# Design review: a minibinder for a Myxococcota acyl-CoA thioesterase

## The starting design and how it sat

The starting design was a 74-residue minibinder that laid its fourth strand and its helix against an acyl-CoA thioesterase from Myxococcota. All structures and binding changes here were computed, not measured, and reflect how a structure prediction model rated each variant's interface.

Target sequence: MGVVYYANYLRYFEGARAAYWRGLGRSYQDLVAWGVALPVVEAHCHYRRSAYYEDLLGIDVWVSELRGASLRFSYRVVRGDELIADGTTRHAVVGPDGRPRALPPQLRDAIPPVHRP

Starting binder sequence: MATVTEDGDIEFEAADLDPDIVIVATLRPADSNGGIAELDYVIRAPIGVSDERRVEALERFLERARAYVRRVRQ

Modelled complex:
Amino acid sequence: MGVVYYANYLRYFEGARAAYWRGLGRSYQDLVAWGVALPVVEAHCHYRRSAYYEDLLGIDVWVSELRGASLRFSYRVVRGDELIADGTTRHAVVGPDGRPRALPPQLRDAIPPVHRP
Amino acid sequence: MATVTEDGDIEFEAADLDPDIVIVATLRPADSNGGIAELDYVIRAPIGVSDERRVEALERFLERARAYVRRVRQ
Repeated sequence: MGVVYYANYLRYFEGARAAYWRGLGRSYQDLVAWGVALPVVEAHCHYRRSAYYEDLLGIDVWVSELRGASLRFSYRVVRGDELIADGTTRHAVVGPDGRPRALPPQLRDAIPPVHRP
Repeated sequence: MATVTEDGDIEFEAADLDPDIVIVATLRPADSNGGIAELDYVIRAPIGVSDERRVEALERFLERARAYVRRVRQ
């Protein structure tokens, strides 16, 4: 039985973020060009059910909060209609020196309005 | 440190697995063999701690949590 280990969902969230940026026509190279990085400072995950490596899992990802120097992604992991897990990651906005920076306008403008449809 | 709530859930706070990482979790045991029916966790770390190190800390935490469940549910 190839059960997905609980810690692997953090890796799934990372992949979902990369796909999020690609869906906007962006990549992490754009963040570098804007002089910022978005390190994770907090992750939350709620597991409701086990999943197996054979499962076809979908991950919904969106930005759920924008602040002056941070942002939050939210995630839902589904197998068909079934919610398997959900969670969030909070990211600090930092410059090349690793110190907090204001959310650049280019980044704010790239993200759709923070809103649940 | 682990605490059993009035509802039978187990609350954990682990700050000793990695000096930079804190994990706070609530779990509902599935059985006496260390099974977990539901798990909710938050992991916090300062800027500069890699995603892989967070994953490793969580893995160690889960092993400890499962062992604790087996011990208290005997």

The binder's fourth strand paired with a target strand, with backbone hydrogen bonds joining binder L39, Y41, I43 and A45 to target Y47, C45, A43 and V41, respectively. Among the alternating side chains, E38 hydrogen-bonded to target H46 and D40 to target H44. V42 rested against target E42 and H44, and R44 formed a salt bridge with target E42.

In the following loop, I47 lay against target P39, A92 and V94. The helix made salt bridges from D51 to target R17 and from E52 to target R11, while R54 hydrogen-bonded to the backbone of target V40. Farther along, V55, L58, E59 and L62 covered target Y5, Y6, A7, L10 and R11.

Each candidate was made from the parent, meaning the best design up to that point.

## The paired strand and the start of the helix

The first candidate, A45P+I47M+E52N+R54H, ranked far lower than the starting design. It could not be placed reliably on the target, so only the old contacts offer clues. Proline has no amide hydrogen and may have disrupted the backbone pairing of position 45 with target V41. Asparagine could not preserve the salt bridge to target R11, and the loop contacts of I47 and the hydrogen bond from R54 were also at risk.

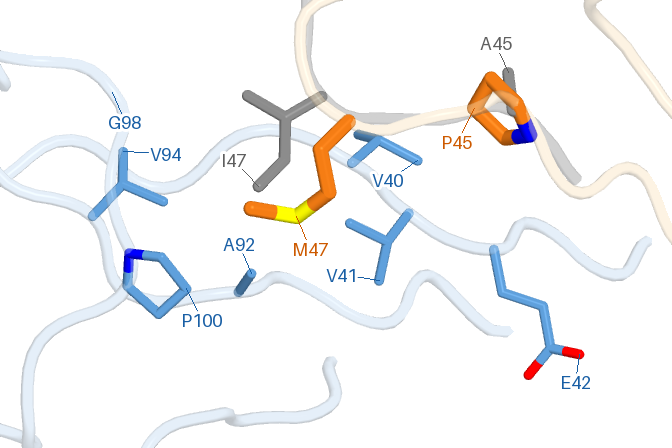
Binder I47M and A45P near target V41, A92, V94 and P100, with old side chains gray, new ones orange and target residues blue. Here and below, any dashes link polar atoms that lie close in one sampled model; the text goes by what most predictions agree on, which may be fewer bonds.

Y41H+D51E+R54I+R66Q ranked higher and became the parent. On the strand, H41 kept the backbone bond to target C45 and traded contact with target L10 for contact and a hydrogen bond with target Y47. In the helix, the longer E51 still paired with target R17, near the like-charged target E14, and also reached target V40. I54 gave up the arginine's hydrogen bond and only grazed the surface, while Q66 found target V3.

Elsewhere, I36 met target V3, and E59 gained contact with target V4 and a salt bridge to target R11, although I43, R44 and I47 each lost some packing. The gain could not be assigned to one replacement from this comparison.

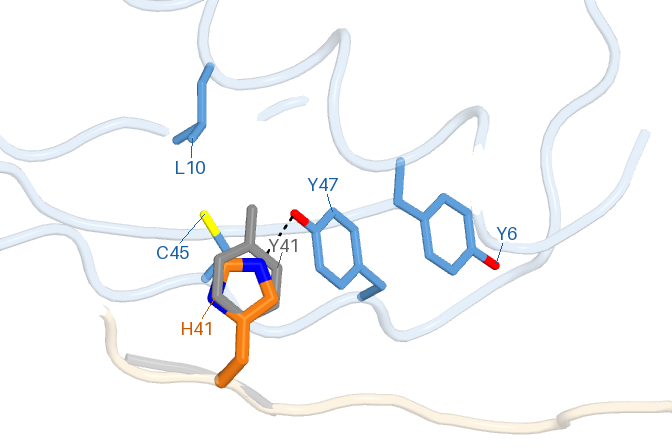
Binder Y41H among target Y6, L10, C45 and Y47.

With E38Q+L39K+V42I+E63Q, predicted binding was far worse, and no dependable bound arrangement emerged. In the parent, L39 lay against the rings of target Y6 and Y47, where a charged lysine would plausibly be costly. The other replacements could also have contributed, since they altered the strand residues facing target H46, E42 and H44 and the helix residue touching target V4.

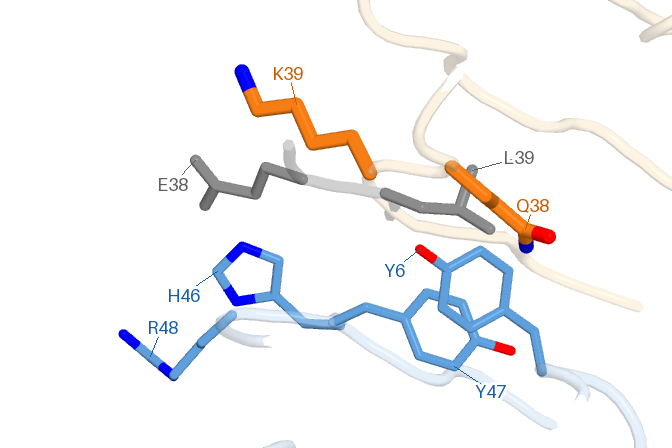
Binder L39K and E38Q beside target Y6, H46, Y47 and R48.

## The rim of the interface and an outlying loop

A37M, near the beginning of the fourth strand, ranked lower. Alanine had only skimmed target Y47 and R48, and methionine made similarly faint contact with target Y6 and Y47. Meanwhile I36 lost target V3 and L62 lost target V4. The larger side chain may have shifted this edge without finding useful packing of its own.

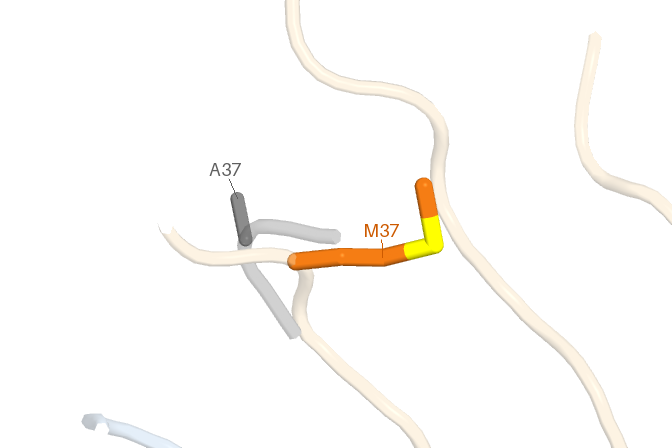
Binder A37M, with no target residue near enough to be shown.

The loop replacement L17I was predicted to bind better and was carried forward. Neither leucine nor isoleucine touched the target consistently, and the only contact change was the loss of Q66 against target V3. The contacts do not explain the gain, although an effect on the binder's own fold is possible.

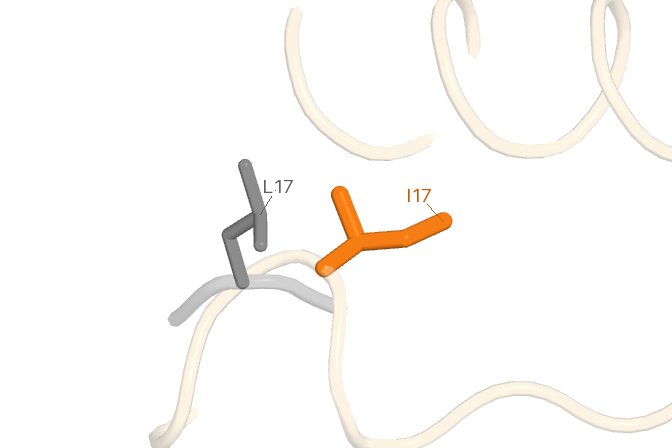
Binder L17I, with no target residue in drawing range.

## The strand and the middle of the helix

A37T+I43L+E52K+L58M ranked far below this new parent. On the strand, L43 retained the backbone bond to target A43 but lost the isoleucine's packing there, and T37 remained marginal. In the helix, M58 covered target A7 and L10 as leucine had, and position 52 had no lasting contact before or after. E59 and L62 both came away from target V4, despite gains elsewhere along the helix. The combination may have changed how the helix sat.

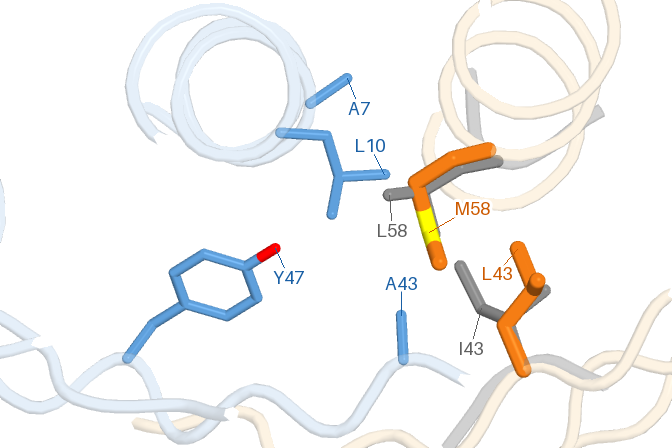
Binder I43L and L58M with target A7, L10, A43 and Y47.

The strand candidate A37L+D40S+H41S+I43W was predicted to bind far worse, and its position on the target was uncertain. The serines replaced side chains that had hydrogen-bonded to target H44 and Y47, while tryptophan put a large ring where isoleucine had fitted against target A43. Lost polar contacts and crowding are both plausible causes.

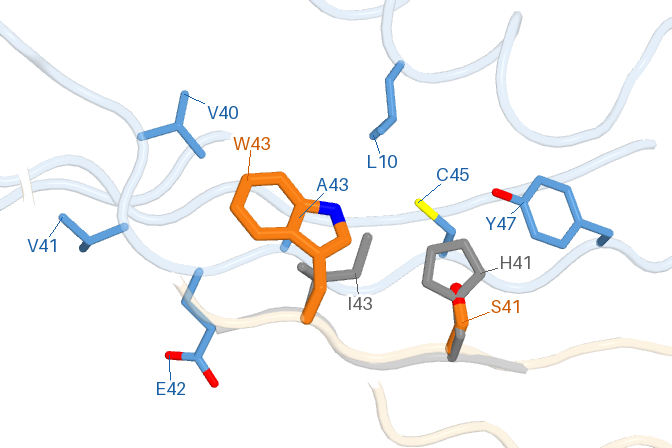
Binder I43W and H41S near target L10, V40, A43, C45 and Y47.

E38D+V42M+E51Q+E52Q ranked lower. On the strand, the shorter D38 kept its hydrogen bond to target H46 but no longer lay against that residue, while M42 reached target E42 as well as H44. In the helix, neutral Q51 hydrogen-bonded to the backbone of target L10, and Q52 only brushed target R11. Removing the charge at 51 relieved the like-charge pairing with target E14, but the salt bridge to target R17 and the contact with target V40 went too, possibly a poor exchange.

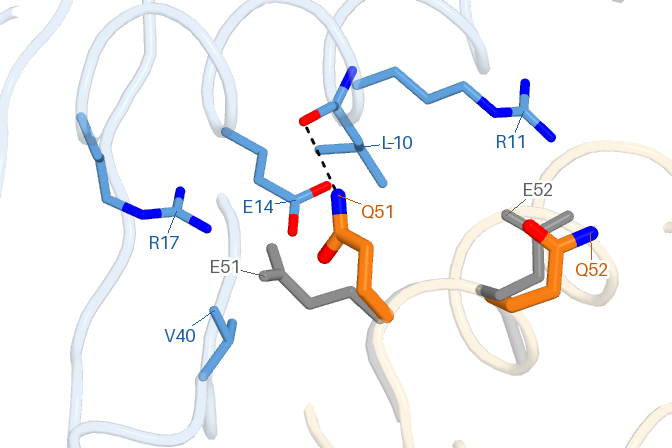
Binder E51Q and E52Q with target L10, R11, E14, R17 and V40.

The ranking fell sharply for E38K+R44A+L58F+E59R, which yielded no trustworthy complex. R44A removed the strand's salt bridge to target E42, and E59R put a positive charge where the helix had paired with target R11. Lysine also replaced the hydrogen-bond partner of target H46, and phenylalanine added bulk at the position facing target A7 and L10. Poorer charge matching is a reasonable explanation, but it was not tested separately.

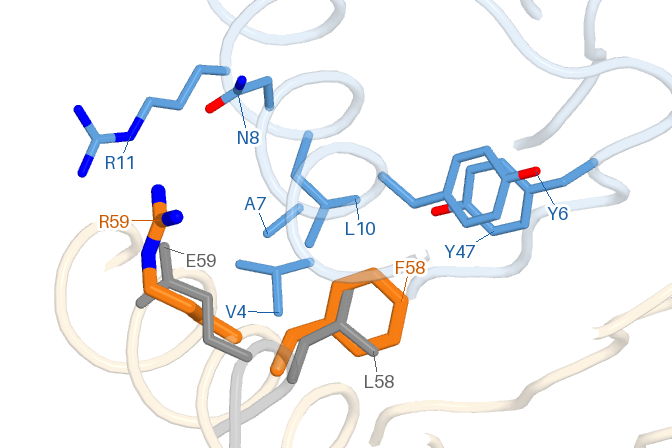
Binder L58F and E59R beside target V4, A7, L10 and R11.

A25L+D40S+H41A+V55R was predicted to bind worse. S40 lost the hydrogen bond to target H44, and A41 kept only its backbone bond to target C45. In the helix, R55 still covered target A7, L10 and R11, but brought its positive charge close to that arginine. This may be why the salt bridge from binder E59 disappeared. Position 25, on the third strand, stayed out of the interface.

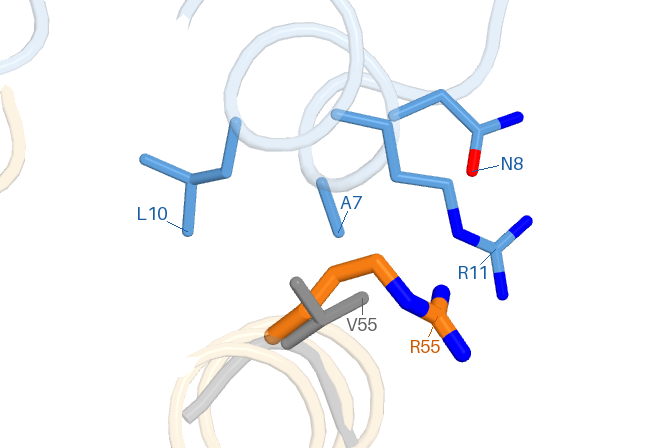
Binder V55R facing target A7, N8, L10 and R11.

E56A ranked about level with the parent, which was retained. This helix position had no persistent contact with the target as either glutamate or alanine, suggesting that its charge mattered little to the interface.

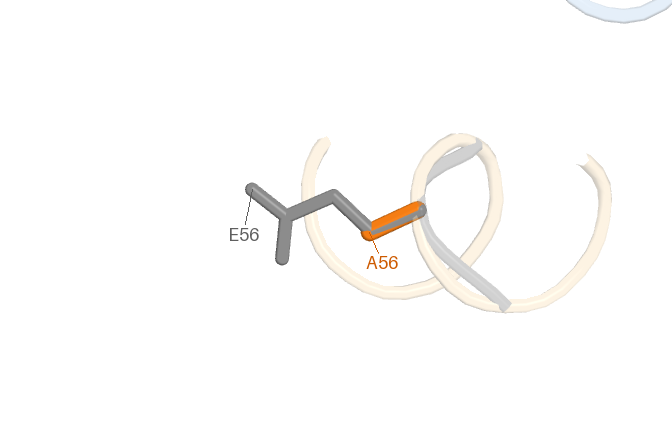
Binder E56A, with no target residue close enough to appear.

## The helix face and the surface around target Y6, L10 and Y47

A37V+E38M+A45F+L58Y ranked far lower, with no reliable placement on the target. Aromatic rings replaced a small strand residue paired with target V41 and a helix leucine seated against target A7 and L10, so either site may have become crowded. Methionine at 38 was also a poor substitute for a carboxylate as a partner for target H46.

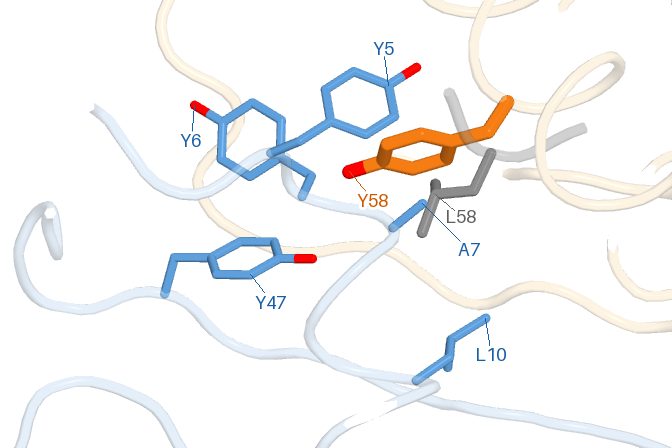
Binder L58Y near target Y6, A7, L10 and Y47.

On its own, L62Y made predicted binding far worse. The parent's leucine, in the later part of the helix, rested on target V3 and V4, whereas tyrosine met target Y6 instead. I36 also lost target V3, and both E59 and E63 lost target V4. The larger, more polar ring apparently could not use the small hydrophobic patch and disturbed its neighbors' hold on it.

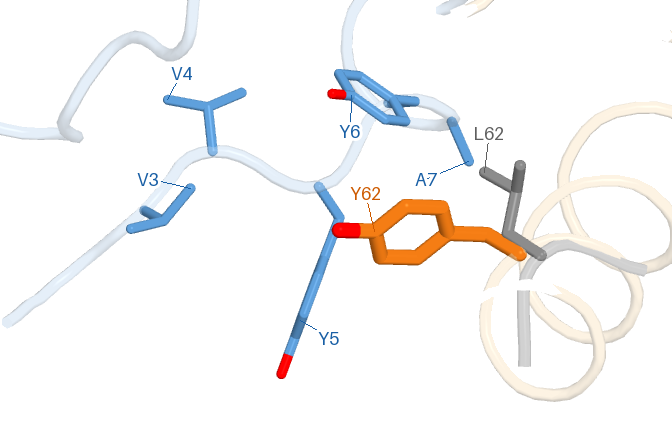
Binder L62Y alongside target V3, V4, Y6 and A7.

H41Y, which restored the original strand residue, ranked lower. Tyrosine reproduced the histidine's contacts with target C45 and Y47, including the hydrogen bonds. The differences lay elsewhere: E59 and L62 lost target V4, while I36 gained a backbone hydrogen bond to target Y6 and Q66 regained target V3. This isolated a preference for histidine in this parent, perhaps because the smaller ring let the helix settle more favorably.

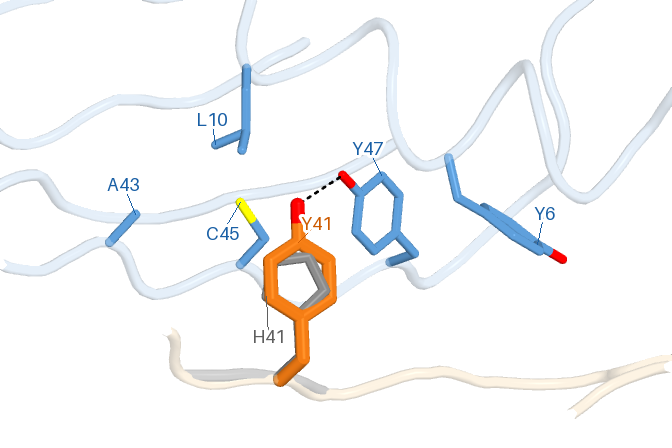
Binder H41Y among target Y6, L10, C45 and Y47.

L27F+H41Y+P46K+Y68F also came out below the parent. Y41 again held target C45 and Y47, and this time touched target L10. F27 in the third strand and F68 in the helix remained outside the interface. In the loop, K46 lost the proline's faint contact with target V41 and I47 lost target P100, while I54 in the helix gained target V40. Given its result alone, H41Y may account for the decline.

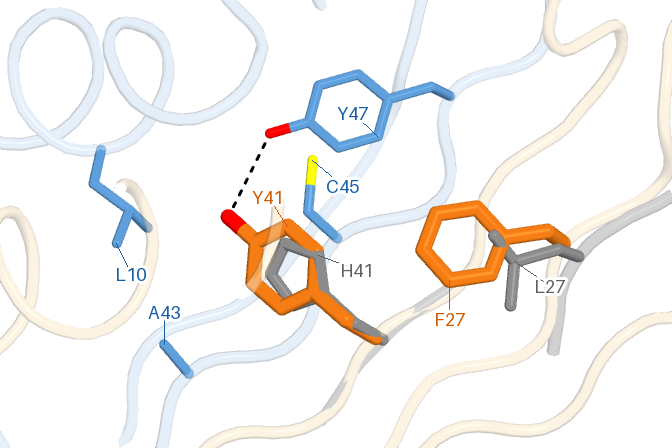
Binder H41Y and L27F with target L10, A43, C45 and Y47.

The helix replacement V55L was predicted to bind worse. Valine had contacted target A7, L10 and R11, but leucine, despite being longer, lost target L10. E59 also lost target V4, and new contacts from L62 to target A7 and Q66 to target V3 did not make up the difference. The site seemed to suit valine's compact, beta-branched shape.

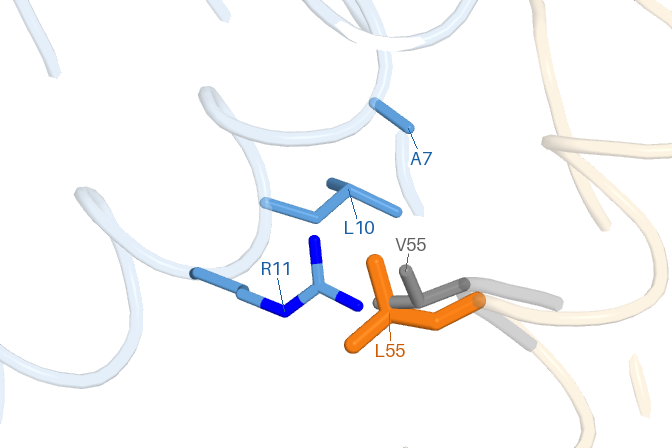
Binder V55L facing target A7, L10 and R11.

## The binder's body, connecting loop and helix

F12M+V22E+P46K+E56A ranked higher and became the parent. None of the new residues, located in the second strand, third strand, loop and helix respectively, made sustained contact with the target. Of the old ones, only P46 had grazed it. Elsewhere, I54 gained packing against target V40, Q66 against target V3 and E51 against target E14, while I47 lost target P100.

An indirect adjustment of the binder's shape could explain the gain, but its source remained unresolved. E56A had been neutral alone, and P46K had appeared only in a lower-ranked combination.

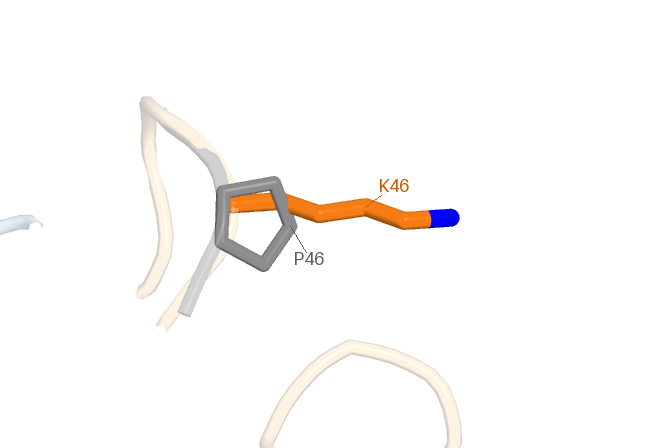
Binder P46K, with no target residue near enough to be drawn.

Against that parent, V55Q ranked lower. Glutamine hydrogen-bonded to the backbone of target A7 and stayed against target R11, but gave up the valine's contact with target L10. I36 and L62 picked up target Y6, while losses included I47 against target V94 and E59 against target V4. As with leucine and arginine, a longer side chain at this helix position appeared to unsettle the surrounding fit.

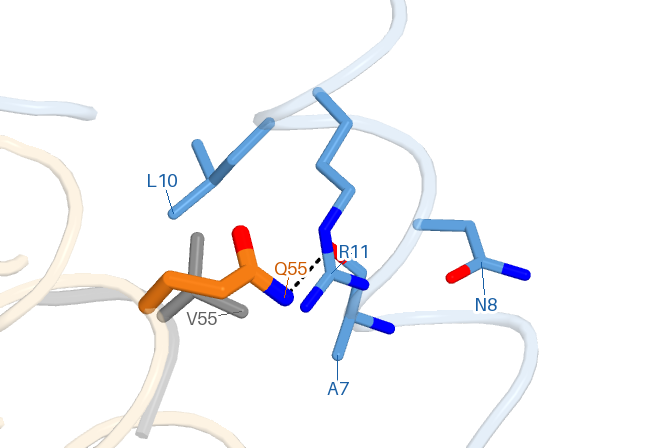
Binder V55Q beside target A7, N8, L10 and R11.

Predicted binding was far worse for D40P+A45N+L58M+E59D, and no credible bound structure was obtained. Proline removed the side chain that had hydrogen-bonded to target H44 and may have distorted the paired strand, while asparagine enlarged the residue opposite target V41. In the helix, M58 changed the shape presented to target A7 and L10, and aspartate at 59 may have been too short to span target V4, A7 and R11.

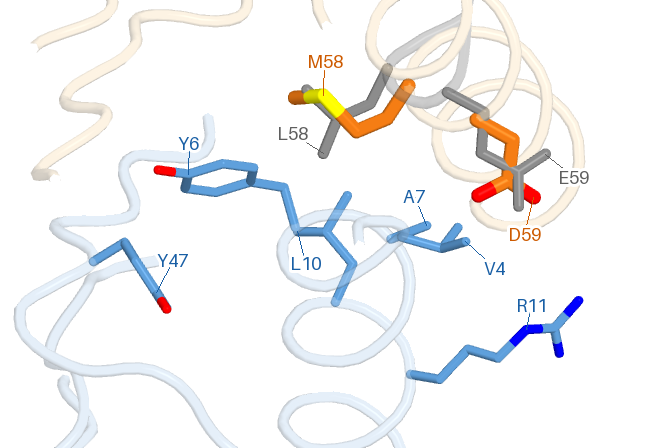
Binder L58M and E59D near target V4, A7, L10 and R11.

## The whole interface

The best design was the candidate that added F12M+V22E+P46K+E56A to the earlier Y41H+D51E+R54I+R66Q and L17I. It ranked far higher than the starting design, and its interface was predicted with confidence.

Final binder sequence: MATVTEDGDIEMEAADIDPDIEIVATLRPADSNGGIAELDHVIRAKIGVSEERIVAALERFLERAQAYVRRVRQ

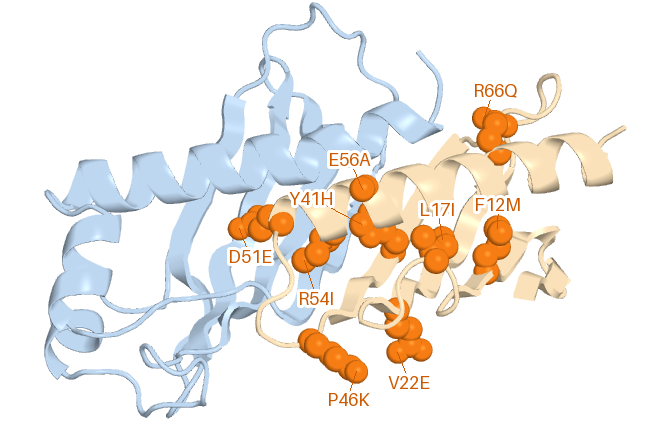
The final complex, with the target pale blue, the binder pale orange and side chains that differ from the start shown as orange spheres.

The predictions favored a binder strand whose positions 39, 41, 43 and 45 paired with the backbone of target Y47, C45, A43 and V41. Histidine was preferred to tyrosine at 41. The best design also kept hydrophobic L39 against target Y6 and Y47, isoleucine at 43 and a small alanine at 45, followed by I47 against target A92 and V94. Its polar contacts matched acidic E38 and D40 to target H46 and H44, R44 to target E42, and E51 and E59 to target R17 and R11. Apart from position 41, support for these choices came from modelled contacts and combined replacements, so their individual importance is less certain.

Along the helix, the predictions favored modest aliphatic side chains: valine at 55 against target L10 and R11, leucine at 62 against target V3 and V4, and, on less direct evidence, leucine at 58 against target A7 and L10. Positions away from the interface were also worth varying, as L17I showed. Single replacements argued against added bulk at binder positions 37, 55 and 62. The combinations suggested avoiding proline or large aromatic additions in the paired strand, a charge at 39, and removal or reversal of the charges that formed salt bridges.